Target: IrrE N-terminal-like domain-containing protein from Candidatus Pacearchaeota, possibly one domain of a longer protein: MGVYQGYQIFMRHHGKVIPLSLQEGHSGFFEVIRSIDIIAIGVNESLTQPEKVKTIIHEFVHLGIEREHIFGDYNSNPFNNMDKNDFTRYEENVESLTQDIYNCQPRFVEHIMQRFLRKD
Starting binder, a nanobody numbered sequentially from its first residue: QVQLVETGGGLVQAGGSLRLSCAASGSTSGIVRMGWFRQAPGKEREFVATIFPRDGDTYYADSVKGRFTISRDNGKNMVYLQMHSLKPEDTAIYYCAAWVYVPGGYKNIEDYWGQGTQVTVSS

A model of the two together, with the target as the first chain:
Amino acid sequence: MGVYQGYQIFMRHHGKVIPLSLQEGHSGFFEVIRSIDIIAIGVNESLTQPEKVKTIIHEFVHLGIEREHIFGDYNSNPFNNMDKNDFTRYEENVESLTQDIYNCQPRFVEHIMQRFLRKD
Amino acid sequence: QVQLVETGGGLVQAGGSLRLSCAASGSTSGIVRMGWFRQAPGKEREFVATIFPRDGDTYYADSVKGRFTISRDNGKNMVYLQMHSLKPEDTAIYYCAAWVYVPGGYKNIEDYWGQGTQVTVSS
């Protein structure tokens, strides 16, 4: 449920996936750019194709969970004010959901690959 | 740490043209996008244009579409703003900005700003 809501929000707001040279151990992130009404997902270009797909799904899960807050005031967003332990637990939950989606929803996985990662 | 230096500002007649340049230095590998903002006296800073360097996509404020072009030198960390058909309303300090992924937390995007360059369009 959360991942599809994240995907829908991403696409409604002219979503773009951008390959980047990120530091080792960092897979990706999302950014809401209000000035141009775009949600960007940055993906570490050194990752394998399966890892890139998982990274994109991971960010869709974030978007879905955080959806009521991503366009609001930064200081009132509870996801910007987590302590270290809460953030770790949150990230672990997002990763668990990501792996479940990757393993159990192969048509969605293929759609992500075709739409965002393949030029053919 | 990213440092930005704008050049190319000045005085120009209405209808004229000007090209601004922005040189980025320091830890530039994490730059996600770059752009131009401007601030006229007594007004809030406003978006002008942005570019995503990796795919080359560009975006503009409605007030400058068709008159301004943002571009990047792929061999250098240089961003340009080519301005045509300038109007007195374009008079402002123009700031270069870069958004950089800085790891160490959740959604770590840091914005870096230049000191600005004055553009004055005379009637």

The structures and binding outcomes below are all computer predictions, with binding judged from modelled interfaces, and nothing here has been measured in the laboratory.

**Mutant 1: F52Y + Y59R + Y101R**

Could you give me your best estimate of whether F52Y + Y59R + Y101R strengthens, weakens or preserves binding to the target?

It weakens binding by a large margin, by this estimate, so the starting binder stays as the reference. In the reference, F52 in CDR2 rests against target K16, I18, I33 and I36, and Y59, also in CDR2, against target I36 and I38. Y101 in CDR3 covers target L22, H26 and F29 and hydrogen-bonds to H26. For the mutant, the model finds no placement it trusts, so the new contacts can't be read. A likely reason is that two arginines put charge where aromatic rings had met a largely greasy surface. F52Y is the milder replacement, but its share of the loss can't be separated out.

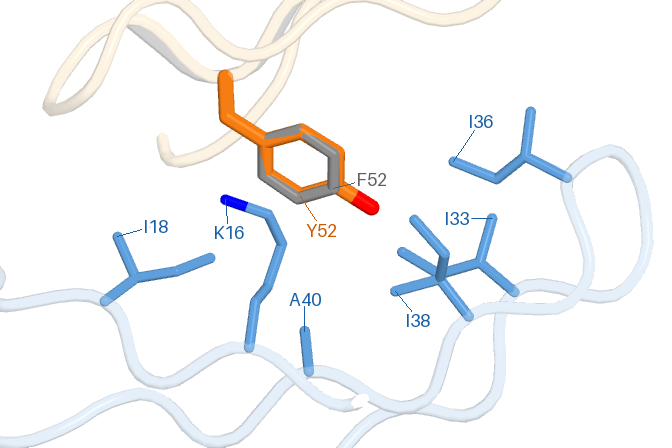
F52Y with the old side chain in gray, the new one in orange and the target's residues, among them K16, I18, I33 and I36, in blue. Each close-up shows one of several predicted models, with close polar atoms joined by dashes; the discussion ignores those that don't recur across predictions.

**Mutant 2: I31Y + F52Y + Y101W + K107G**

What does I31Y + F52Y + Y101W + K107G do to affinity for the target?

It lowers it, and the predicted drop is large. The reference is unchanged. I31 in CDR1 only grazes target L20, so little was at stake there. F52 and Y101 are the broad aromatic contacts met above. K107 in CDR3 lies against target F30 and forms a salt bridge with target E66, which glycine, having no side chain, cannot replace. That lost charge pair may contribute, but the mutant again has no trustworthy modelled placement, and four replacements arrive together. The result doesn't show that tryptophan at 101 is harmful by itself.

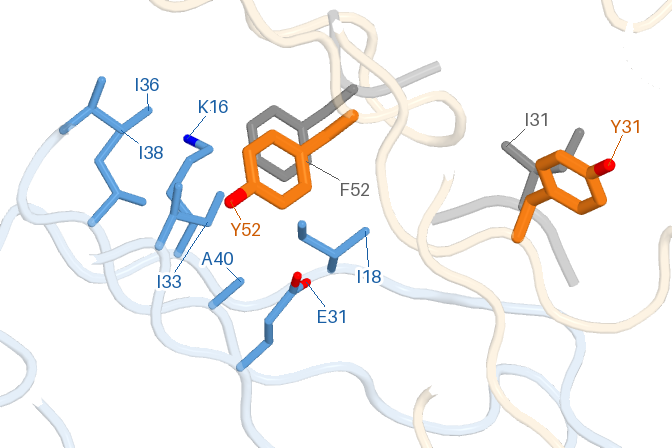
F52Y and I31Y beside target residues including K16, I18, E31, I33 and I36.

**Mutant 3: R33H + P103L + K107L + I109K**

What happens to binding of the target when the binder carries R33H + P103L + K107L + I109K?

Binding probably deteriorates, plainly though not drastically, and the starting binder remains the reference. In CDR1, R33 pairs with target E31 and touches I33; H33 keeps only the I33 contact. In CDR3, L103 still rests against target Q23 and H26, as P103 did, while L107 loses both F30 and the salt bridge to E66. I109 had covered target F29 and E31; K109 gives up F29 but gains a salt bridge with E31. Y101 also loses its contact with H26. The mutant thus makes one charge pair and loses two, which may be why it falls behind.

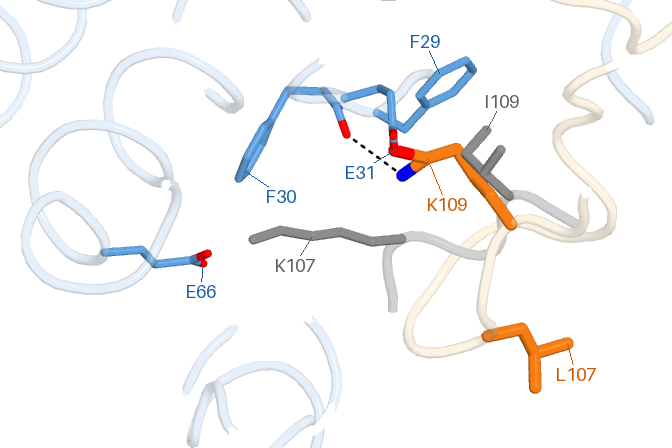
I109K and K107L beside target F29, F30, E31 and E66.

**Mutant 4: R54K + D57E + P103R**

I'd welcome your opinion on whether R54K + D57E + P103R pushes the affinity of the binder up or down.

Down, and a long way, according to the prediction. The reference does not move. The contacts look gentler than that result. In CDR2, K54 keeps R54's salt bridge with target E45 but loses its contact with I18, and E57 keeps everything D57 did with target K16. In CDR3, R103 drops P103's contact with H26, stays against Q23 and adds a hydrogen bond to it. Every charge keeps its sign, and the listed losses are small, so the contacts don't explain the size of the fall.

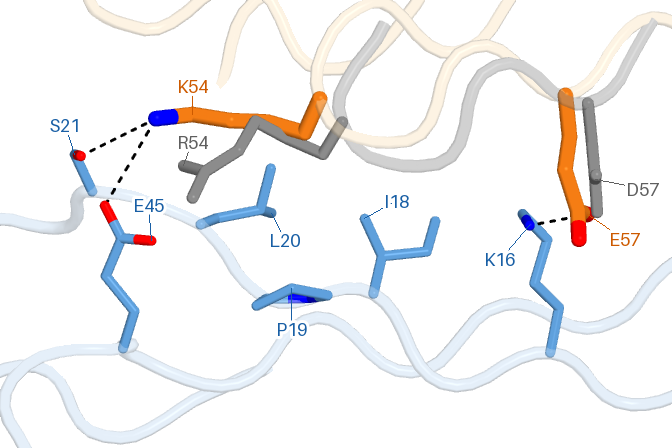
R54K and D57E beside target residues including K16, I18, P19 and E45.

**Mutant 5: R33Y + G104N + N108P**

With R33Y + G104N + N108P, is binding to the target tightened or loosened?

Tightened, by the look of the model, and by a clear margin. This mutant becomes the new reference. R33 in CDR1 had a salt bridge with target E31 and a contact with I33. Y33 gives up the charge pair and spreads over target K16, I33, I36 and I38. The two CDR3 replacements do little directly: N104 has no steady target contact, and P108 just brushes E31. The whole binder also shifts, with V32 moving from F29 to I18 and framework residue F37 reaching S35 and I36. An aromatic ring probably suits this mostly greasy patch better than a charged chain, though the three replacements were never separated.

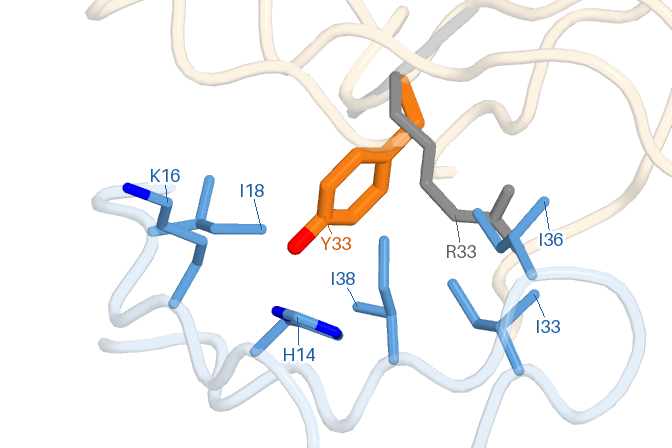
R33Y, with the old binder laid onto the new pose, beside target residues including K16, I33, I36 and I38.

**Mutant 6: V32M + D55Q + Y59R**

Does V32M + D55Q + Y59R strengthen, weaken or preserve binding to the target?

It weakens it, by this estimate, to a plain degree, and mutant 5 stays as the reference. M32 in CDR1 holds V32's contact with target I18 and adds L20. In CDR2, D55 had a salt bridge with target K16, while Q55 makes no steady contact. R59 stays against H14, loses I38 and gains a hydrogen bond to the backbone of I36. D57 also loses some contact with K16. The likeliest cost is at 55, since glutamine carries no charge to pair with a lysine, but the loss belongs to the set as a whole.

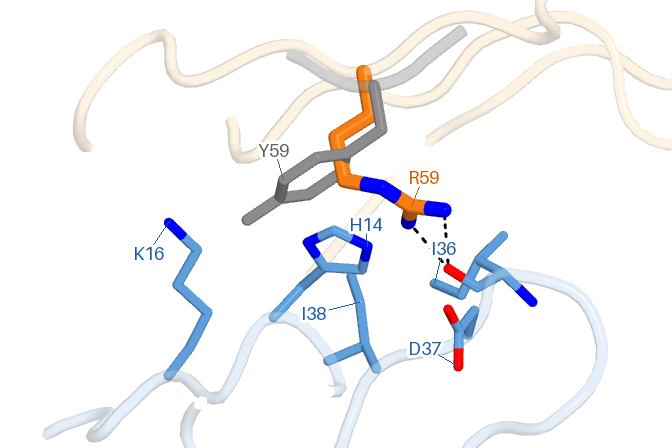
Y59R beside target residues including H14, K16, I36 and I38.

**Mutant 7: G30N + Y33K + R54E + K107R**

What does G30N + Y33K + R54E + K107R do to affinity for the target?

It lowers it by a large predicted margin, so the reference holds. G30 in CDR1 makes no steady target contact, and K107 in CDR3 only skims E31. The other two matter more in the reference: Y33 lies across target K16, I33, I36 and I38, and the side chain of R54 hydrogen-bonds to the backbone of P19. The mutant has no reliable modelled pose to compare. K33 would place a positive charge close to target K16, a plausible source of repulsion, though R54E may cost just as much.

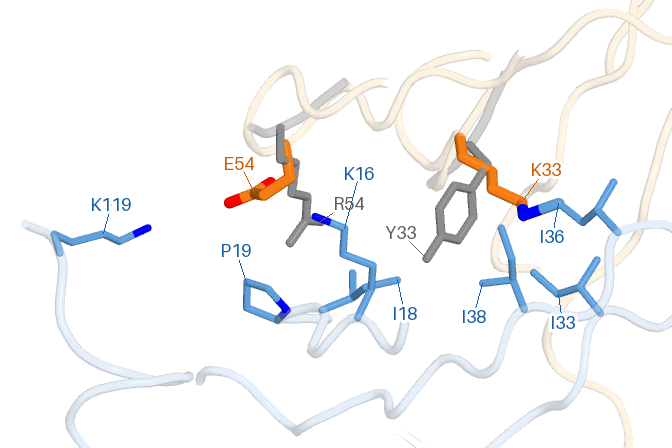
Y33K and R54E beside target residues including K16, P19, I33 and I36.

**Mutant 8: F52E + R54M + Y101E + I109T**

What happens to binding when the binder carries F52E + R54M + Y101E + I109T?

Binding probably deteriorates severely, and the reference is kept. Here F52 sits on target K16 and I18, R54 holds the backbone of P19, and Y101 covers L20, L22 and F29. I109 touches F29, E31 and I33, and its own backbone hydrogen-bonds to E31. Once all four are replaced, the model no longer commits to a binding pose. Two glutamates in place of aromatic rings probably fit poorly among target leucines, isoleucines and phenylalanine. How much R54M and I109T add is unknown.

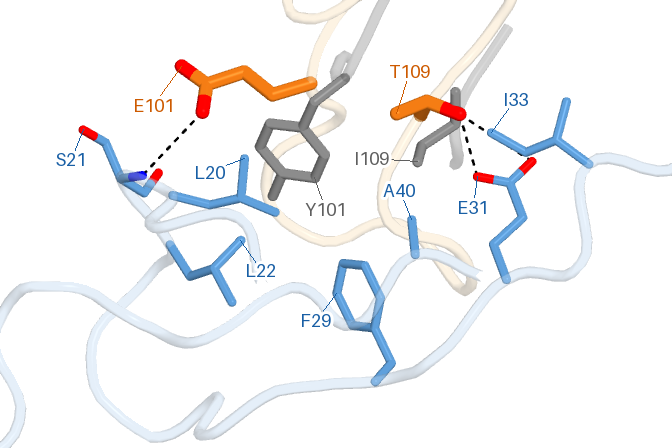
I109T and Y101E beside target residues including L20, L22, F29, E31 and I33.

**Mutant 9: Y33Q + F52Y + D57L + Y101I**

Does Y33Q + F52Y + D57L + Y101I push the affinity of the binder up or down?

Down, and far down, in this prediction. Mutant 5 is still the reference. Y33, F52 and Y101 are its three aromatic contacts from CDR1, CDR2 and CDR3, and D57 both touches target K16 and forms a salt bridge with it. L57 cannot make that charge pair, and Q33 and I101 have no ring. Losing aromatic surface and a charge together is a reasonable explanation, but the mutant's pose is too uncertain to show which loss counts most.

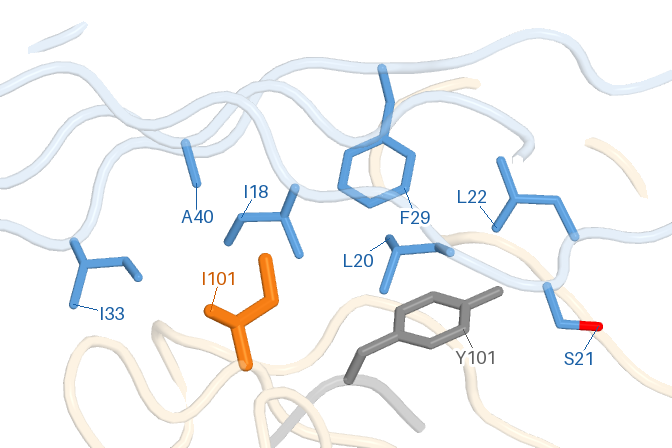
Y101I beside target residues including L20, L22, F29 and I33.

**Mutant 10: F52W + K107T + I109F**

With F52W + K107T + I109F, is binding to the target tightened or loosened?

Loosened, and heavily, if the model is right, so nothing is carried forward. Yet the contacts at the replaced positions hold or grow. W52 keeps target K16 and I18 and adds I38. T107 brushes E31 just as K107 did. F109 keeps F29, E31 and I33 and adds A40, although the backbone hydrogen bond to E31 goes. Elsewhere, D57 loses some contact with K16. Larger side chains may crowd a surface that was already well filled, but the contacts alone don't account for so large a drop.

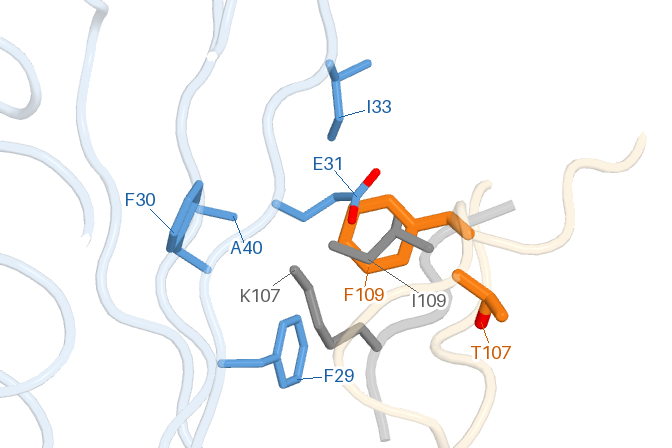
I109F and K107T beside target F29, F30, E31, I33 and A40.

**Mutant 11: Y33R + F52W + P108N**

What is your best estimate for Y33R + F52W + P108N: stronger, weaker or unchanged binding to the target?

Weaker, by this estimate, and plainly so, which leaves the reference in place. R33 regains a salt bridge with target E31 but keeps only I33 of the four residues Y33 had covered. W52 holds K16 and I18 and adds I33 and I38. N108 grazes F29 where P108 grazed E31. The binder shifts, and R54 trades its hydrogen bond at P19 for a salt bridge with E45. The regained charge pair apparently doesn't repay what the tyrosine covered, though F52W and P108N may share the blame.

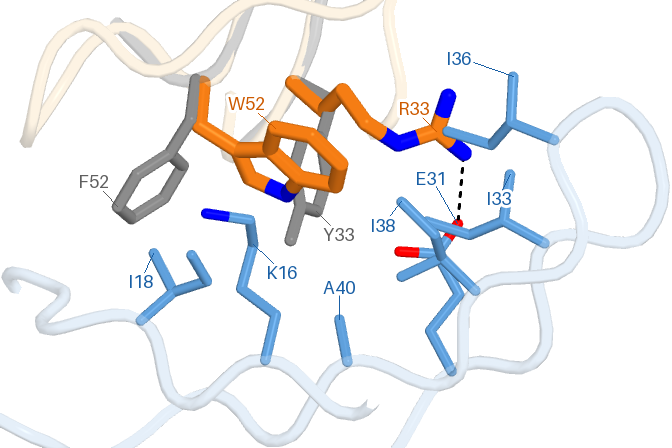
Y33R and F52W, with the old binder laid onto the new pose, beside target residues including K16, I18, E31 and I33.

**Mutant 12: M34S + P53I + W99N + D111T**

What does M34S + P53I + W99N + D111T do to affinity for the target?

It raises it, by a large predicted margin, and this mutant becomes the new reference. Surprisingly, M34 in CDR1, P53 in CDR2 and D111 in CDR3 make no steady target contact before or after. Only W99 in CDR3 did, against target I33 and I36, and N99 lets both go. The binder resettles: V32 moves from I18 to L20, and Y33 leaves I36 and I38 to touch E31 and hydrogen-bond to it. Removing the bulky W99 may give the loops room to settle, but the contacts don't prove it, and no single replacement can take the credit.

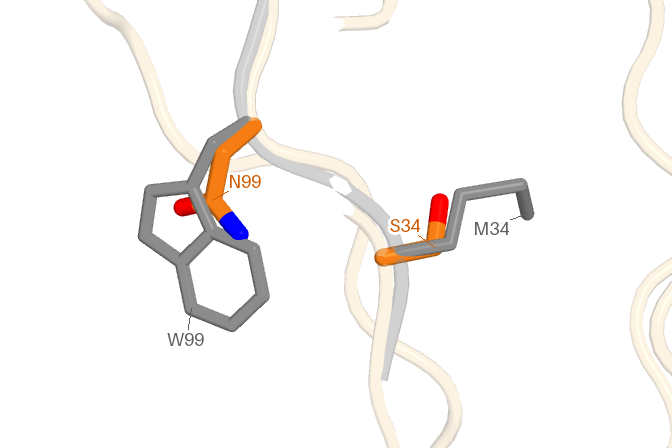
W99N and M34S, with the old binder laid onto the new pose and no target residue close enough to be drawn.

**Mutant 13: Y33R + F52W + N99W + I109F**

What happens to binding of the target with Y33R + F52W + N99W + I109F?

Binding probably deteriorates, and by a lot, so mutant 12 remains the reference. Its Y33 hydrogen-bonds to target E31 and touches I33, F52 covers K16, I18, I33 and I36, and I109 rests on F29 and E31. N99 has no steady contact. The mutant restores the tryptophan at 99 and enlarges 52 and 109, and the model can't place it with confidence. Too much bulk is one possible reason, but the loss of Y33 is another, and this set can't separate them.

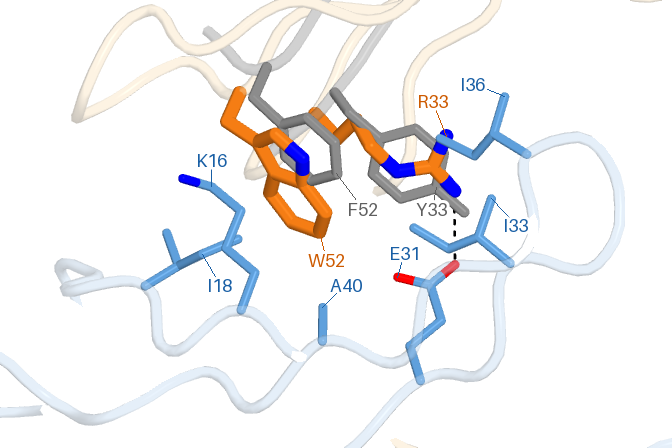
F52W and Y33R beside target residues including K16, I18, E31 and I33.

**Mutant 14: V32I + Y101E + K107Y**

Up or down: where does V32I + Y101E + K107Y push the affinity of the binder?

Down, with a large predicted loss, and the reference stands. I32 keeps V32's contact with target L20 and adds F29, while Y107 rests on target Y74 just as K107 did. The damage shows at 101. Y101 had touched L22 and F29, with hydrogen bonds to H26 and to the backbone of Q23; E101 retains only L22. Glutamate has no aromatic ring to offer F29, so Y101E is the likeliest culprit, although it wasn't tested alone.

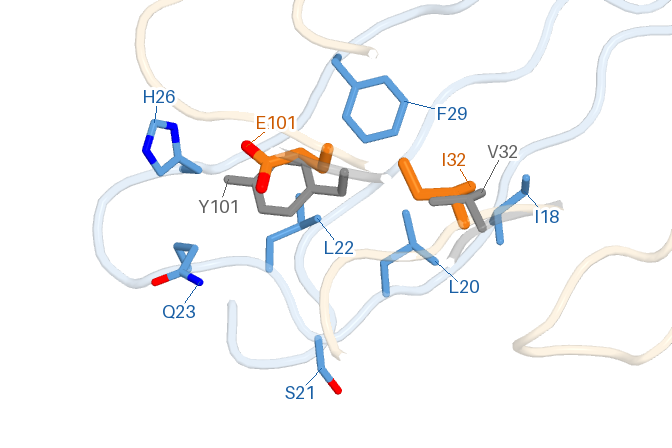
Y101E and V32I beside target residues including L20, L22, Q23, H26 and F29.

**Mutant 15: Y33R + S34M + P108N**

With Y33R + S34M + P108N, does binding to the target tighten or loosen?

It loosens, by the look of the prediction, and by a large margin, so mutant 12 is still the reference. R33 swaps Y33's hydrogen bond to target E31 for a salt bridge and still touches I33. Neither S34 nor M34 meets the target. P108 had rested on F29, and N108 makes no steady contact. P103 gains H26, while Y101 loses its hydrogen bond to the backbone of Q23. The lost contacts around CDR3 may matter, but they seem too few to explain the whole fall.

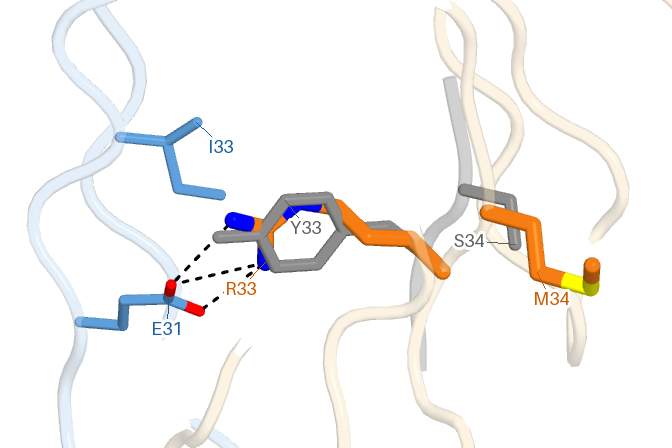
Y33R and S34M beside target E31 and I33.

**What this target wants from a binder**

The best design overall is mutant 12, predicted to bind far better than the starting binder: QVQLVETGGGLVQAGGSLRLSCAASGSTSGIVYSGWFRQAPGKEREFVATIFIRDGDTYYADSVKGRFTISRDNGKNMVYLQMHSLKPEDTAIYYCAANVYVPNGYKPIETYWGQGTQVTVSS

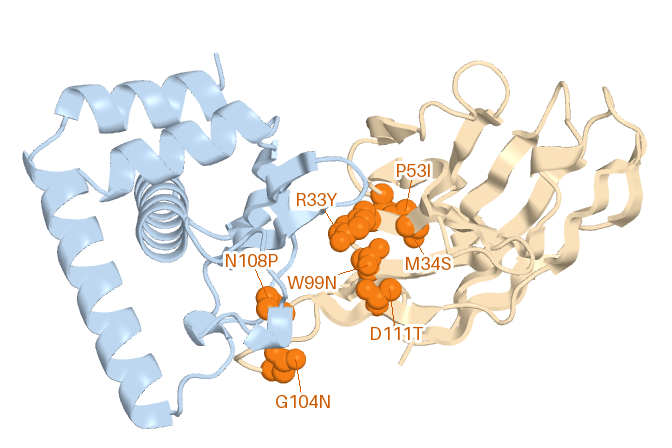
The whole final complex, with the target in pale blue, the binder in pale orange and the side chains that differ from the start as orange spheres.

The predictions favor aromatic side chains at the center of the interface. F52 spans target K16, I18, I33 and I36, and every set that replaced it lost, whether with tyrosine, tryptophan or glutamate. Y101 serves L22, F29, H26 and Q23, and no set that changed it did well. At 33, tyrosine arrived with a gain, and the sets that swapped it for lysine, glutamine or arginine all lost, even when arginine paired with E31.

Around that center, keep acids facing target K16, at D55 and D57, and a basic residue at 54, where R54 reaches E45 and P19. The predictions also favor keeping Y59 on I36 and I38, I109 on F29 and E31, and P108 on F29. Avoid placing charges at 52 or 101, and don't assume that a larger side chain or an extra contact helps: F52W and I109F added contacts in sets that still lost.

Finally, look beyond direct contacts. The largest predicted gain came with M34S, P53I, W99N and D111T, which leave no steady target contact of their own. Nearly all these replacements were tested in company, so treat each position's lesson as a strong hint, not a settled rule.